The starting design was a 74-residue helical minibinder that laid two helices against the strands and loops of its target, bacterial translation initiation factor IF-1.

Target sequence: MVKEERIEFEGTVIEALPNAMFRVEIDNGHEVLAYVSGKMRTRFIRILTGDKVKLELSPYDLSKGRITYRLKK

Starting binder sequence: GEPLSKEEERRRKEFLRYVNQLLAIAGKIAKRNGYDSPEYERAMRRIPEVVPEALKDPSKRGKLEELIKELEEQ

The two are predicted to dock like this:
Amino acid sequence: MVKEERIEFEGTVIEALPNAMFRVEIDNGHEVLAYVSGKMRTRFIRILTGDKVKLELSPYDLSKGRITYRLKK
Amino acid sequence: GEPLSKEEERRRKEFLRYVNQLLAIAGKIAKRNGYDSPEYERAMRRIPEVVPEALKDPSKRGKLEELIKELEEQ
């Protein structure tokens, strides 16, 4: 069985940045610079300040994340 | 893939709890000392030095506890 370890968090978008990047404050108070996943980009999902999102962080660089899902609340 | 065993689920939850604590501490350091402080730079360097090894090798999970203490004492 192949396991790809990913560290998932939930957070709130606090700032939209150029090039589809976002500053996200995860629920524990840590801020990350996040980009939107390719799947979300191909689905034209719009991310706005205040949106709740799920994101994945790399264990090798926990200052950066990949937004994988926009939560409705 | 198959669901993780109950033992593997417990270990993963414990690992994630430690990582969440480390990130919360890093966030506190950033608010206290600034994102450009040597304290924050050390935290963001030290965490990726420890977390991937503890992810790969459960016997190194004690290093997470040591790092939590190290960063809290800054």

From the binder's first helix, Leu23 nestled among target Phe9, His30 and Leu62, Asn20 hydrogen-bonded to target Asn28, and Arg12 formed a salt bridge with target Glu5. The second helix followed the target loop from Pro59 to Ser63, meeting it with binder Met44, Ile47, Pro48, Val51, Pro52, Leu55 and Lys56.

All structures and binding effects here are computed estimates, presumably sensible but never measured. Each variant was compared with the template, the best design up to that point.

## Variant 1: L55R

Binder Leu55, in the second helix, rested against target Glu5 and Pro59. With arginine in its place, the design ranked lower. The complex could not be modelled with confidence, so there were no new contacts to interpret. A long, charged side chain may have fitted poorly beside the proline ring, even with a glutamate nearby.

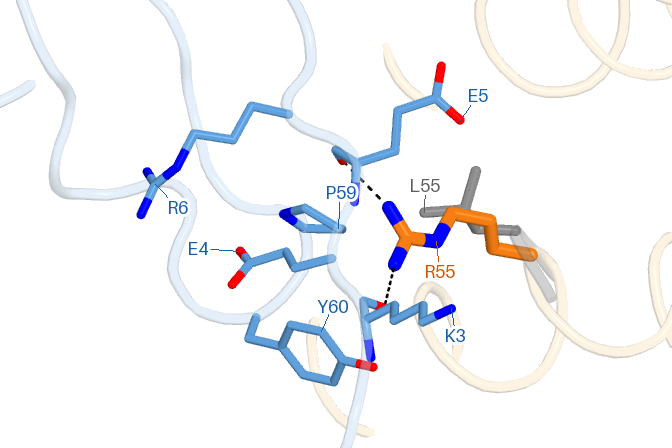
L55R near target Glu5, Pro59 and Tyr60, with the old side chain in gray, the new one in orange and target residues in blue. Here and below, any dashes link polar atoms that lie close in one sampled model; only those that persist from model to model count as bonds in the text.

## Variant 2: L55V

The same leucine, lying on target Glu5 and Pro59, was shortened to valine. The ranking hardly moved, and leucine stayed. Val55 touched target Glu5 and Ile7 and made a backbone-to-backbone hydrogen bond with Glu5, while binder Arg12 and Val19 reached target Glu8 and Phe9, respectively. These gains may have offset this position's lost contact with Pro59.

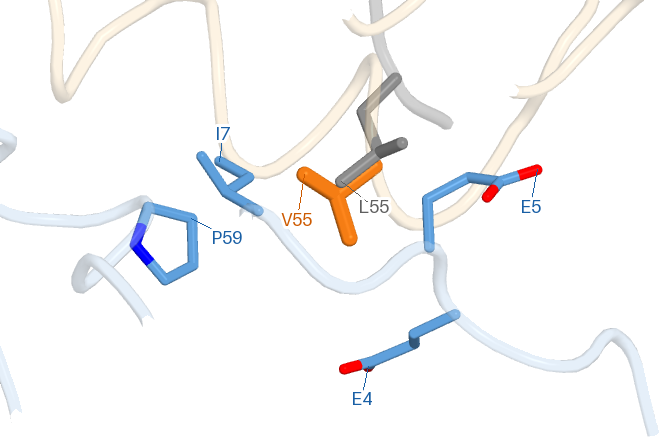
L55V beside target Glu5, Ile7 and Pro59.

## Variant 3: Y40N

Asparagine replaced binder Tyr40, a second-helix residue that only grazed target His30. The variant was expected to be a weaker binder, and its placement on the target was uncertain. So faint a contact does not explain the drop, though asparagine is a poor helix former and may have unsettled the binder itself.

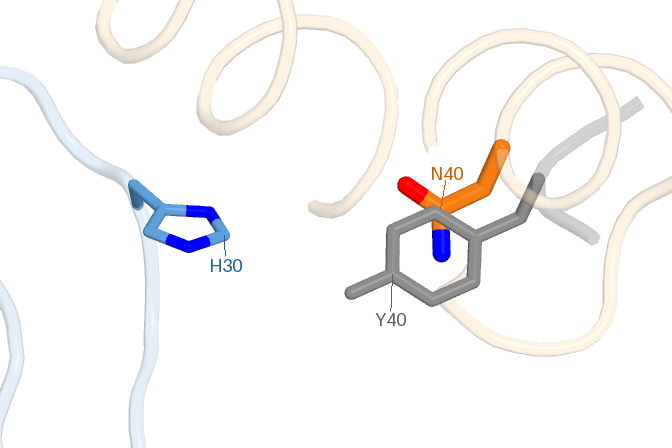
Y40N next to target His30.

## Variant 4: L23H

Binder Leu23, seated among target Phe9, His30 and Leu62, became histidine. This design ranked far lower and gave no reliable binding geometry. The site is largely nonpolar, and burying a polar ring there probably cost hydrogen bonds to water without supplying good substitutes.

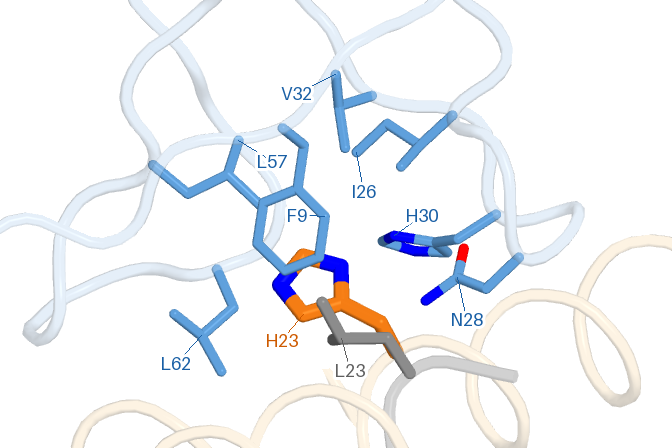
L23H amid target Phe9, His30, Leu62 and their neighbors.

## Variant 5: E8L

Glu8, early in the binder's first helix, had no lasting contact with the target. Changing it to leucine left the ranking about level, and the replacement was not kept. Leu8 found no partner either, which probably explains the indifference, although binder Asn20 and Ala24 added contacts with target Asn28.

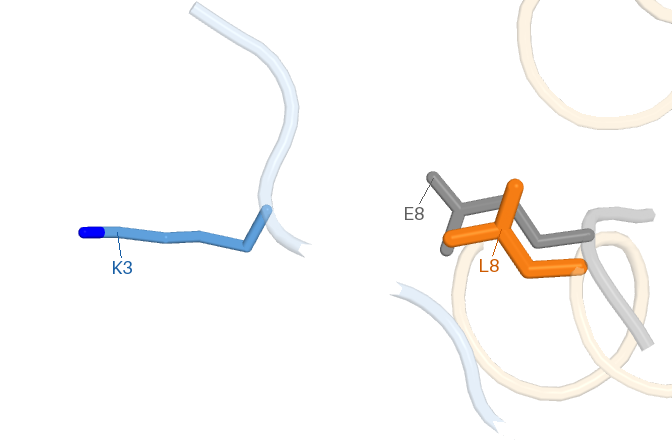
E8L shown with target Lys3.

## Variant 6: N20S

Serine took the place of binder Asn20, which lay against target Asn28 and hydrogen-bonded to it. Predicted binding was much the same, so the template stood. Ser20 touched target Phe9 and bonded to Asn28 through its backbone, while binder Val19 met Phe9 and binder Ala24 met Asn28. The rearranged contacts apparently made up for the missing amide.

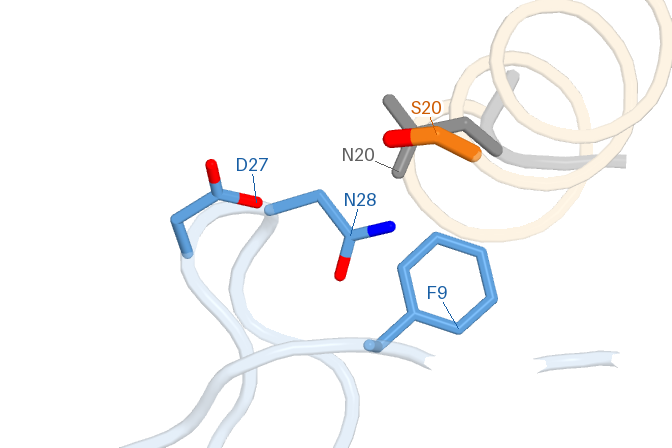
N20S with target Phe9, Asp27 and Asn28.

## Variant 7: E2P

Glu2, in the binder's opening loop, brushed target Met1 and was replaced by proline. The variant ranked higher and became the template. Pro2 had no persistent target contact, but binder Ala24 now met target Asn28 and binder Met44 met target Leu62. Proline restricts backbone motion, so the benefit may have been indirect; the contacts at position 2 do not explain it.

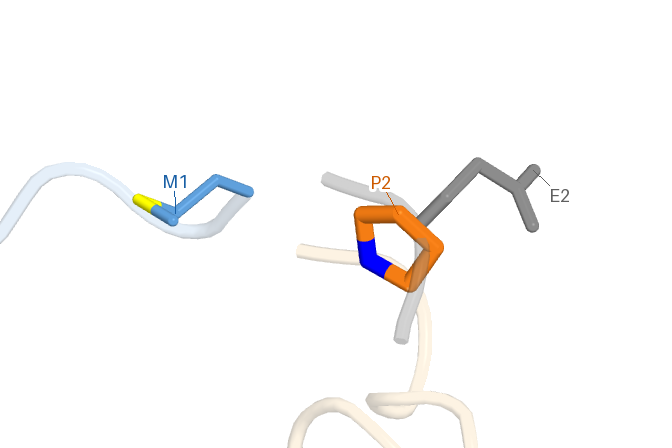
E2P near target Met1.

## Variant 8: P52L+L55E

Two second-helix residues changed together. Binder Pro52, against target Pro59 and Tyr60, became leucine, and binder Leu55, against target Glu5, became glutamate. A weaker binder was predicted, with no trustworthy model of the complex. Repulsion between the new glutamate and target Glu4 and Glu5 is plausible, but the effects of the two replacements could not be separated.

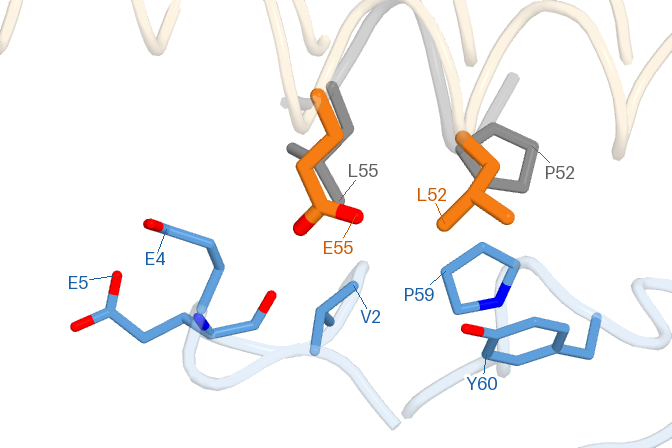
P52L+L55E with target Glu4, Glu5, Pro59 and Tyr60.

## Variant 9: E8K+F15R

In the binder's first helix, lysine replaced Glu8, which had no regular target partner, and arginine replaced Phe15, which leaned on target Ile7. The pair ranked lower than the template. Neither new side chain held a contact, although binder Leu55 regained target Pro59. Losing the nonpolar contact with Ile7 is a likely cause, but the charge reversal at position 8 could also have contributed.

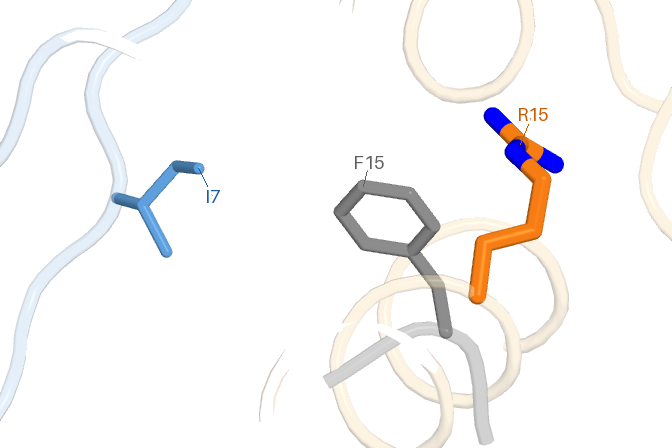
F15R beside target Ile7.

## Variant 10: F15Y

Binder Phe15, in contact with target Ile7, was next changed alone, to tyrosine. The result was expected to bind more weakly. Tyr15 only skimmed target Ile7 and Pro59, binder Asn20 lost target Phe9, and binder Ala24 lost target Asn28. The added hydroxyl may have been awkward in these nonpolar surroundings and nudged the first helix aside.

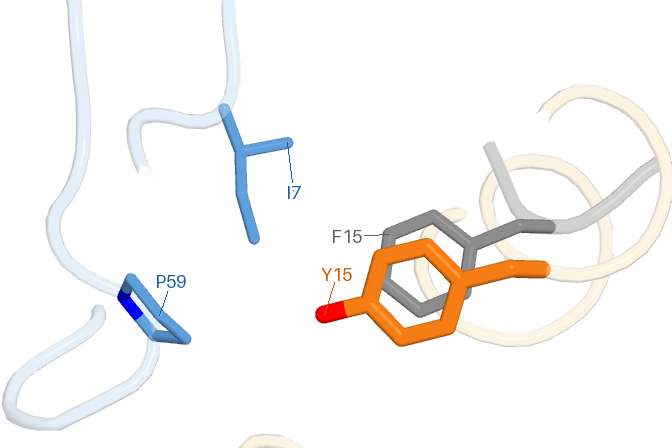
F15Y with target Ile7 and Pro59.

## Variant 11: A24I

Binder Ala24, which touched target Asn28, was enlarged to isoleucine. The variant ranked alongside the template and was not adopted. Ile24 still touched Asn28, and binder Leu16, Val19 and Leu55 gained nonpolar contacts. However, the salt bridge from binder Lys31 to target Glu25 disappeared, as did the hydrogen bond from binder Tyr35 to target Glu31 and the contact of binder Met44 with target His30. The extra bulk seems to have traded one set of interactions for another.

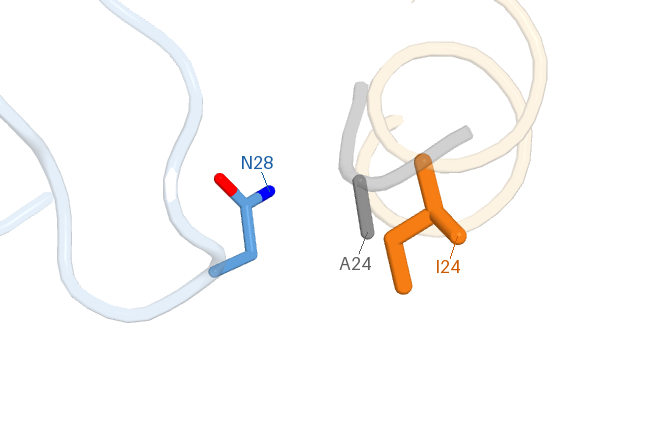
A24I next to target Asn28.

## Variant 12: P48N

Pro48 sat within the binder's second helix, against target Tyr60. With asparagine there, the design ranked far higher and became the template, carrying E2P with it.

Asn48 lay against target Tyr60 and Asp61 and hydrogen-bonded to Asp61 and to the backbone of target Leu62. Binder Leu16, Val19 and Asn20 also gained contacts, while binder Ile47 left target Leu62 and binder Tyr35 lost a hydrogen bond to target Glu31. The amide probably satisfied polar groups on the loop that proline could not. Removing a mid-helix proline, which lacks a backbone NH, may also have steadied the helix.

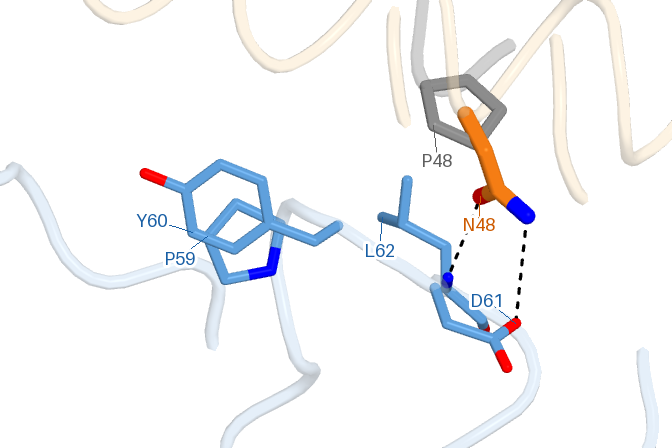
P48N with target Pro59, Tyr60, Asp61 and Leu62.

## Variant 13: M44H

Histidine replaced binder Met44, which stretched across target His30, Leu62 and Ser63. A much weaker binder was predicted. His44 hydrogen-bonded to target Asp61 and Ser63, and binder Ile47 returned to Leu62, but the methionine's packing was gone. Binder Tyr40 also lost target His30, and binder Tyr35 lost its bond to the backbone of target Glu31. The new hydrogen bonds apparently could not substitute for a flexible, nonpolar side chain spanning strand and loop.

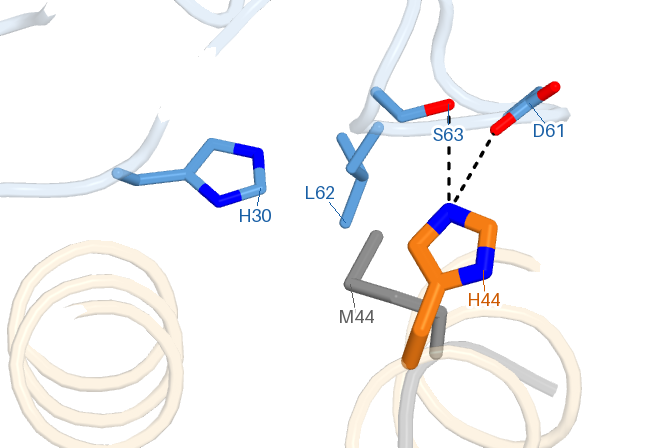
M44H among target His30, Asp61, Leu62 and Ser63.

## Variant 14: L55N

Binder Leu55, touching target Glu5 and Pro59 in this template, became asparagine. The ranking was essentially unchanged, and leucine was retained. Asn55 met target Glu4 and Glu5 and hydrogen-bonded to the Glu5 backbone. Binder Phe15 and Lys56 also reached these glutamates, while binder Asn48 left target Tyr60. Together with the valine result, this suggested that the position accepted different uncharged side chains, polar or not.

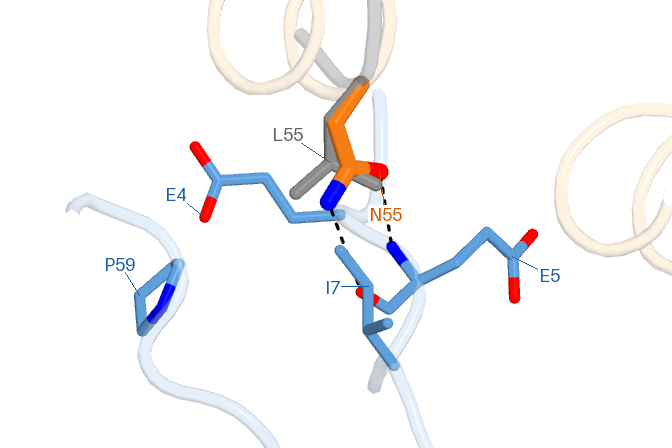
L55N near target Glu4, Glu5, Ile7 and Pro59.

## Variant 15: A24G

Binder Ala24, resting on target Asn28, was trimmed to glycine. The variant was expected to bind about as well as the template, which stayed in place. Gly24 scarcely reached Asn28. Since both a larger and a smaller residue were tolerated, this contact probably contributed little.

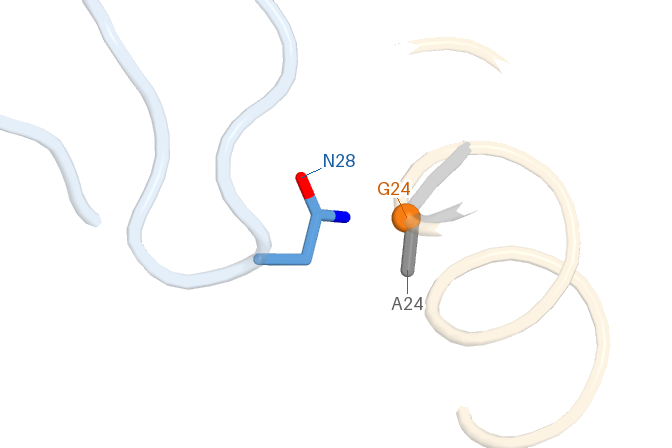
A24G beside target Asn28.

## Variant 16: G27A+P52L

Alanine replaced binder Gly27, a first-helix residue in glancing contact with target Gly29 and His30, and leucine replaced binder Pro52, which lay on target Pro59 and Tyr60. The combination ranked higher, and both replacements were kept.

Ala27 settled against Gly29 and His30, and Leu52 kept the proline's partners. Binder Arg12 gained a salt bridge with target Glu8 and a hydrogen bond to the backbone of target Arg6, and binder Asn48 closed in on target Leu62. Binder Tyr40 lost target His30, and binder Tyr35 lost its bond to the target Glu31 backbone. Both new residues favor helices more than the old ones, and the added methyl may have filled a gap, but neither replacement was tested alone. The result did point to Glu55 as the likelier problem in variant 8, although the templates differed.

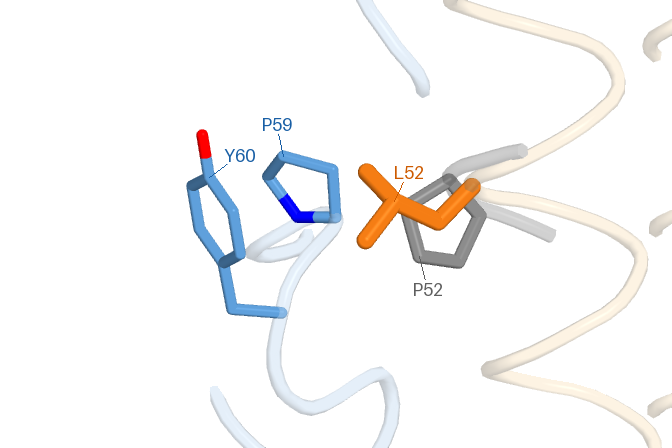
P52L with target Pro59 and Tyr60.

## The final design and what IF-1 favors

The best design was variant 16, which carried E2P+G27A+P48N+P52L. It ranked far higher than the starting design, and its interface was predicted with confidence.

Final binder sequence: GPPLSKEEERRRKEFLRYVNQLLAIAAKIAKRNGYDSPEYERAMRRINEVVLEALKDPSKRGKLEELIKELEEQ

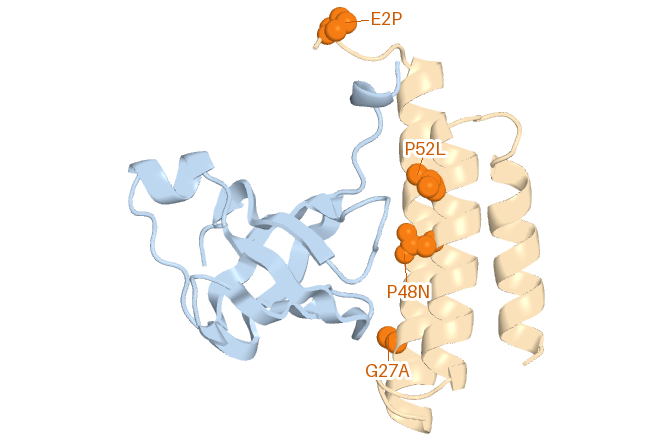
The whole final complex, with the target in pale blue, the binder in pale orange and the side chains that differ from the start as orange spheres.

The predictions favored a nonpolar center, with binder Leu23 and Met44 together covering target Phe9, His30 and Leu62, and binder Phe15 beside target Ile7. Along the target loop from Pro59 to Ser63, they favored asparagine at binder position 48, able to hydrogen-bond to the Leu62 backbone. Helix-forming alanine and leucine at binder positions 27 and 52 were favored as a pair, and proline at position 2 helped without a steady contact. Around the edge, binder Arg12, Lys31 and Arg61 paired with target Glu8, Glu25 and Glu5, though their importance was untested.

On the binder, position 20 tolerated serine, position 24 a larger or smaller residue, and position 55 the uncharged residues tried. The predictions argued against asparagine at 40, a more polar residue at 15, and arginine or probably glutamate at 55. Most strongly, they disfavored giving up the nonpolar side chain at 23 or 44 for histidine, even where it made new hydrogen bonds.